The surface this binder covers is a largely hydrophobic patch of strands, loops and a short stretch of helix on a PRC-barrel domain-containing protein from Thermoplasma. The binder is a nanobody, and both chains are numbered sequentially, with no antibody scheme. Every structure and binding effect here comes from computation, not measurement.

Target: MMDFYSRLIEKPVMSSSGEIIGHVKNFSIDEKWNIVTMIASPASKKYENLPTDDDGNFLIPMANVNVGKDAIVVMNIESIKRSVKQDQGIDPQWFHQ

Starting nanobody: QVQLVESGGGLVQAGASLRLSCAASGSDDALNNSIMGWYRQAPGKQRELVAAIFWVFGITNYADSVKGRFTISRDRAKNMVYLQMNSLKPEDTAVYYCNFRHINPARGEESWGQGTQVTVSS

Each candidate changes the incumbent, the best nanobody so far, and replaces it only by outperforming it.

What does F57I do to the binder's affinity for the target?

Result: Predicted affinity falls sharply. In CDR2, F57 rests against target L8, F27 and I72; with isoleucine, no reliable pose emerges. The broad ring probably spans this hydrophobic cluster better than a shorter, branched chain.

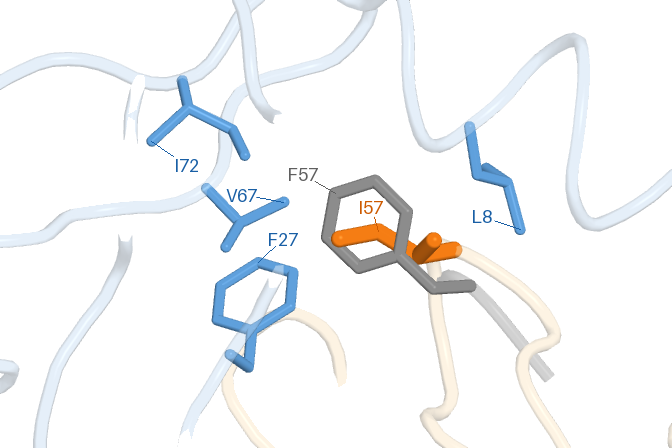
F57I near target L8, F27 and I72, with the old side chain gray, the new orange and target residues blue. Each close-up shows one of several predicted models, with close polar atoms joined by dashes; some don't hold up in repeat predictions, and the text doesn't count them.

Are I35M, I103L and N104I together tolerated without loss of affinity?

Result: No, predicted affinity drops. The binder's I35 in CDR1 touches the target's I35, while in CDR3, I103 meets target M62 and N104 hydrogen-bonds to the backbone of target A63. The candidate's placement is uncertain. Isoleucine cannot make that side-chain bond, though any of the changes could be responsible.

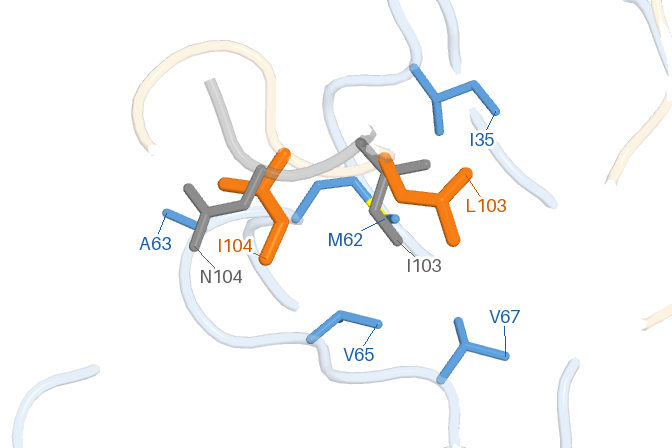
I103L and N104I near target M62 and A63.

Can you tell me if N32D with I59M compromises binding?

Result: It doesn't; modelled binding strengthens, and both changes carry forward. Position 32 in CDR1 nearly lets go of target V67, while flexible M59 in CDR2 keeps target F27 and trades F4 for F95. The pose shifts: binder T60 pairs backbones with target H96, N61 reaches target I29, P105 reaches target M62, and F57 leaves target L8. These new contacts may explain the gain, but neither change earns sole credit.

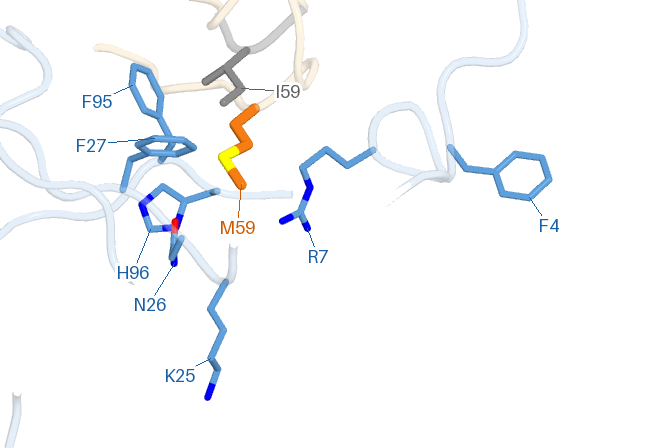
I59M near target F4, F27 and F95.

What happens to binding in the F54W, F57A, T60R variant?

Result: It likely goes far down. These CDR2 residues hold target F27 and I35 (through F54), V24, F27 and I72 (through F57), and H96 (through T60). No dependable pose remains. Losing the F57 ring is a plausible cause, though the bulkier tryptophan and arginine may contribute.

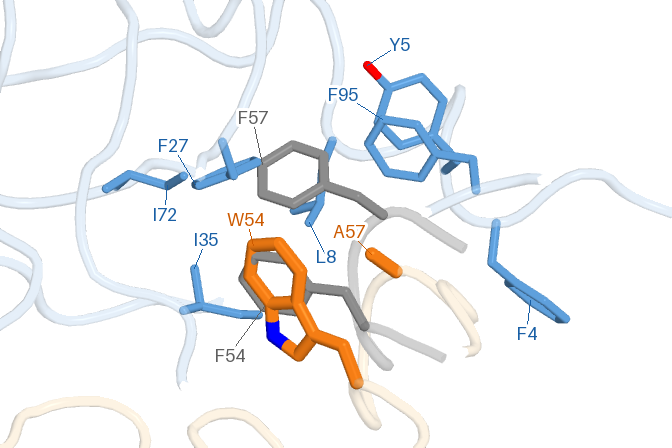
F57A and F54W near target F27, I35 and I72.

What do I35V, F54N and P105N do to affinity?

Result: They lower it greatly in the prediction. Binder I35 lies against target I35 and F95, F54 against target F27 and I35, and P105 in CDR3 against target M62. The variant cannot be placed confidently, perhaps because smaller or polar side chains thin out the hydrophobic contact.

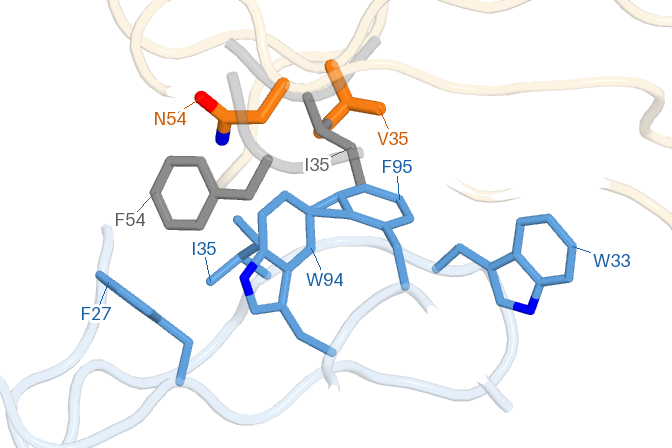
I35V and F54N near target F27, I35 and F95.

Is the combination I35S, T60V and I103V tolerated?

Result: Yes, and computed affinity even improves, making this the incumbent. S35 only grazes target I35. V60 loses threonine's additional hydrogen bond to target H96 but keeps the backbone pairing, and V103 keeps target M62 while releasing I35. Binder N61 also leaves target I29. These contact losses do not explain the improvement.

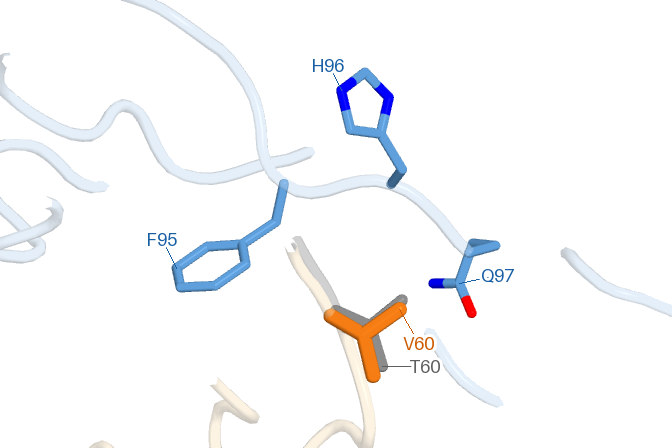
T60V near target F95, H96 and Q97.

Does S35N with F57V compromise binding?

Result: Yes, severely, by the prediction. Where serine hardly touches, N35 contacts target I35 and hydrogen-bonds to the backbone of target W33. V57 gains a backbone hydrogen bond with target R7 and keeps F27, but loses V24 and I72. The new bonds apparently cannot repay the missing ring.

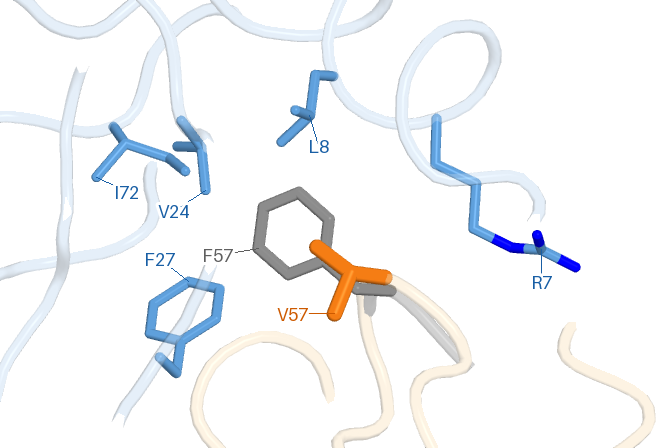
F57V near target R7, V24, F27 and I72.

What happens to binding with P105M?

Result: It likely plummets. P105 sits against the target's helical M62 and A63, whereas methionine yields no trustworthy pose. Proline's rigid ring may hold CDR3 in a shape that fits there.

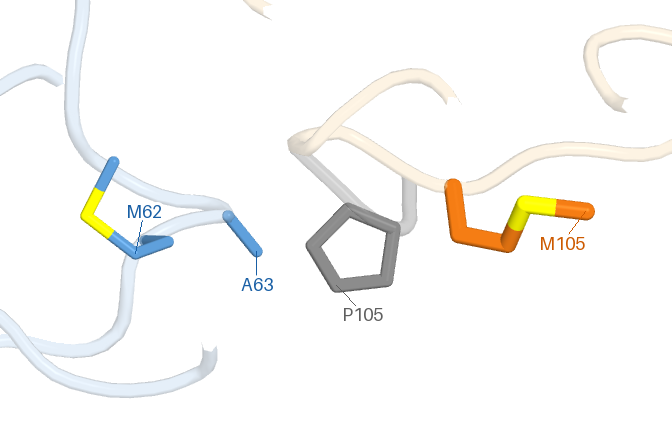
P105M near target M62 and A63.

What do V60K and V103M do to affinity?

Result: Expected affinity falls steeply. V60 pairs backbones with target H96 and V103 touches target M62; the variant finds no convincing fit. Longer chains may suit these sites poorly, but their effects cannot be separated.

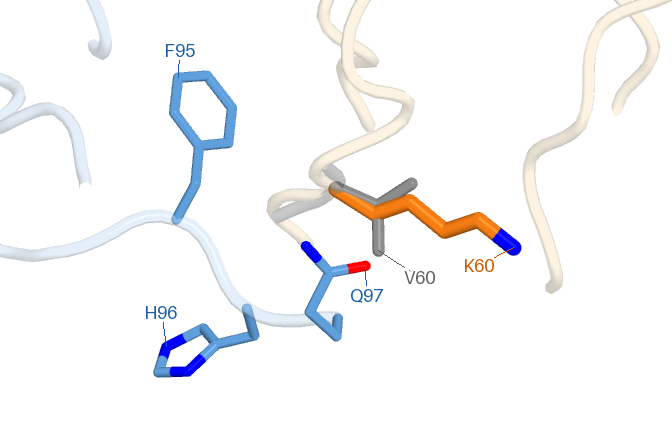
V60K laid onto the incumbent's pose, near target F95, H96 and Q97.

Is N33T tolerated without loss of affinity?

Result: No, much of the predicted affinity is lost. N33 in CDR1 lies against target V67 and hydrogen-bonds to its backbone. Threonine leaves the pose unresolved; although polar, it may be too short to make that bond.

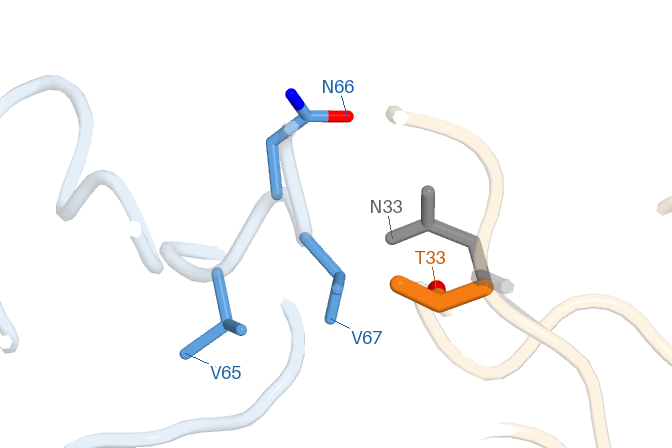
N33T laid onto the incumbent's pose, near target N66 and V67.

Can you tell me if R101F compromises binding?

Result: Yes, modelled binding suffers badly. R101 in CDR3 hydrogen-bonds to target N34. Phenylalanine has no side-chain donor, which may be why no reliable complex emerges.

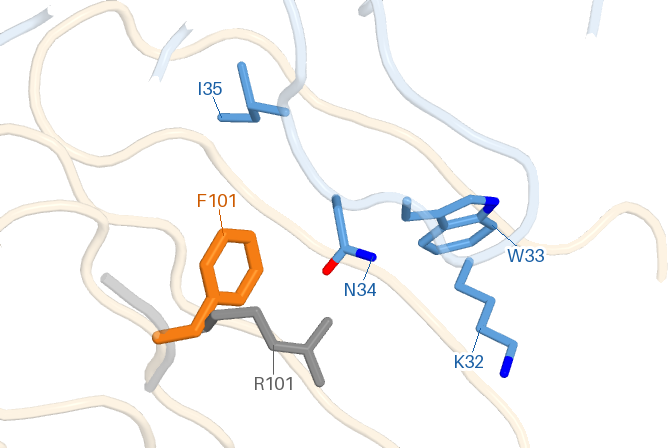
R101F laid onto the incumbent's pose, near target W33 and N34.

What happens to binding in the N61M, P105Y variant?

Result: It likely drops a long way. In CDR2, M61 keeps target W33 and exchanges F95 for I29 and W94. Y105 keeps target M62 and exchanges A63 for N34 and V36, while binder A52 loses target W33. The larger side chains find new neighbors, but possibly at the cost of the overall fit.

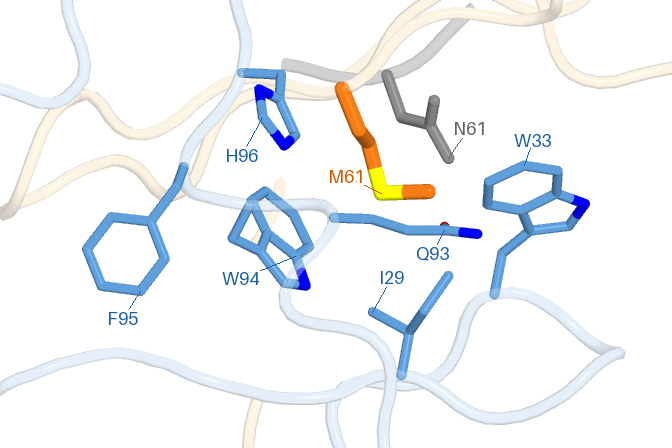
N61M near target I29, W33, W94 and F95.

What does W55Y do to affinity?

Result: It raises predicted affinity, and the candidate becomes the incumbent. Neither ring at this CDR2 position makes lasting target contact, but nearby F57 gains target I9. The smaller ring may let the loop settle differently, an indirect effect the contacts cannot establish.

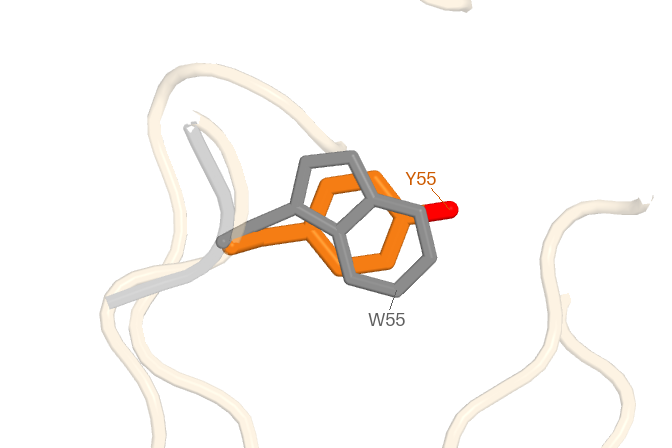
W55Y, with no target residue close enough to draw.

Is N33L tolerated?

Result: No, computed affinity collapses, with no clear pose. Leucine resembles asparagine in size but cannot hydrogen-bond to the backbone of target V67. Alongside N33T, this suggests that both reach and polarity matter.

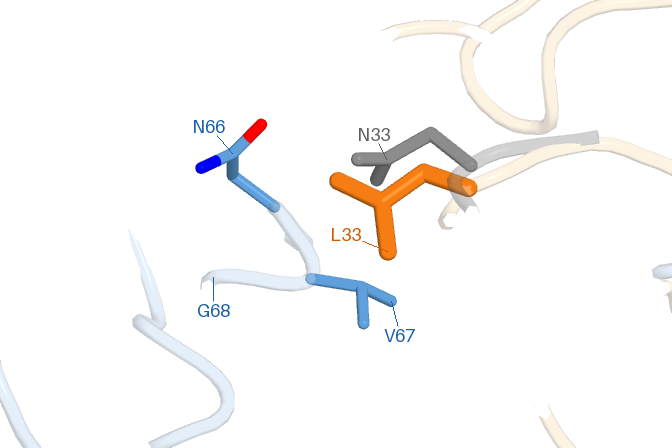
N33L laid onto the incumbent's pose, near target V67 and G68.

Does P105A compromise binding?

Result: Yes, heavily, in the model. Proline's contacts with target M62 and A63 disappear, and alanine makes no stable ones. Since larger and smaller replacements both fare poorly, proline's particular shape seems important.

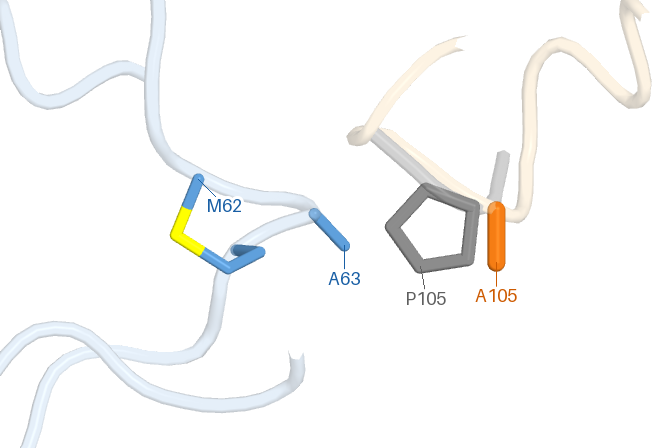
P105A near target M62 and A63.

What happens to binding with M59F and R101D?

Result: It likely declines sharply. M59 nestles against target F27, F95 and Q97, and R101 bonds to target N34; the variant has no credible placement. A stiff ring may fit poorly, or short, acidic aspartate may fail to replace arginine's bond.

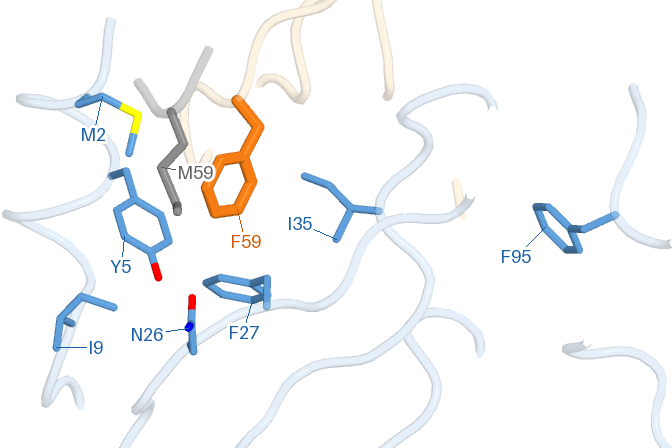
M59F near target I9, F27 and F95.

What does N104W do to affinity?

Result: Predicted affinity is greatly reduced. N104 touches target A63 and hydrogen-bonds to its backbone, while tryptophan gives no settled pose. Like the earlier isoleucine, it probably cannot reproduce the small amide's bond.

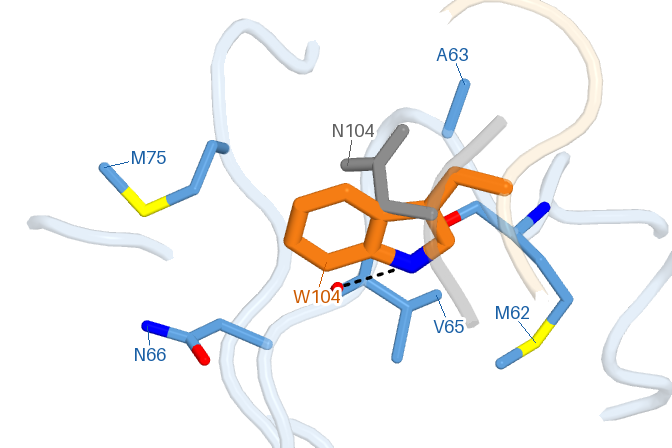
N104W near target M62, A63 and V65.

Are S35I and R101M tolerated together?

Result: No, the expected loss is large, and the pose is uncertain. S35 only brushes target I35 and F95, and isoleucine restores the starting bulk there. Methionine removes the donor that R101 offers target N34, a plausible cause given R101F, though it is not isolated here.

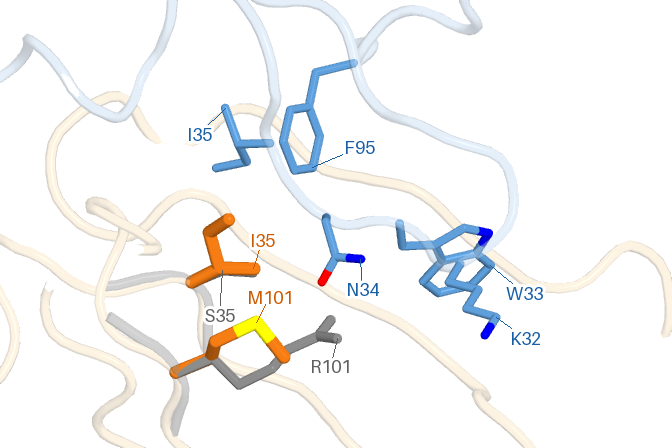
R101M and S35I laid onto the incumbent's pose, near target N34, I35 and F95.

The best design overall is the W55Y candidate, carrying N32D, I35S, W55Y, I59M, T60V and I103V. It is predicted to bind far better than the start, with moderate confidence in the modelled interface.

Final nanobody: QVQLVESGGGLVQAGASLRLSCAASGSDDALDNSSMGWYRQAPGKQRELVAAIFYVFGMVNYADSVKGRFTISRDRAKNMVYLQMNSLKPEDTAVYYCNFRHVNPARGEESWGQGTQVTVSS

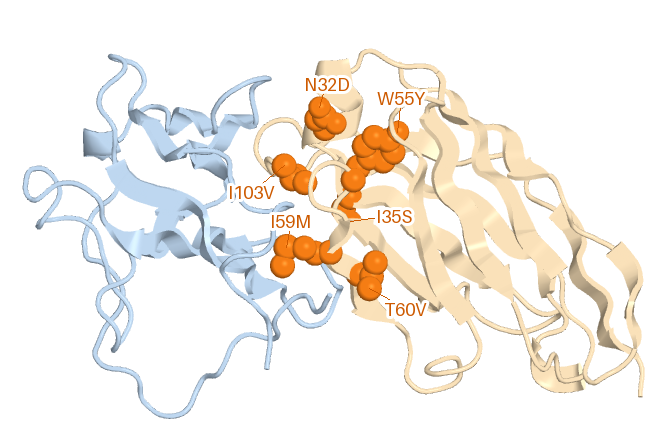
The final complex, target pale blue and binder pale orange, with side chains that differ from the start as orange spheres.

What does this target want? The predictions favor hydrophobic cover around target F27: an aromatic ring at binder 57 that also reaches target I9 and I72, flanked by F54 and a flexible M59 that both touch target F95. Binder L49, A52 and N61 cover target W33, and V60 pairs backbones with target H96. Around this core, they favor well-placed polar groups: binder N33 and N104 for the backbones of target V67 and A63, and R101 for target N34. Against target M62, they favor compact V103 and rigid P105.

The evidence is firmest at binder 33, 57, 101, 104 and 105, where single changes are costly in the predictions, and at 55, where tyrosine does better than tryptophan. Avoid shrinking F57, replacing P105, removing those hydrogen-bonding side chains, or adding bulk merely to gain contacts.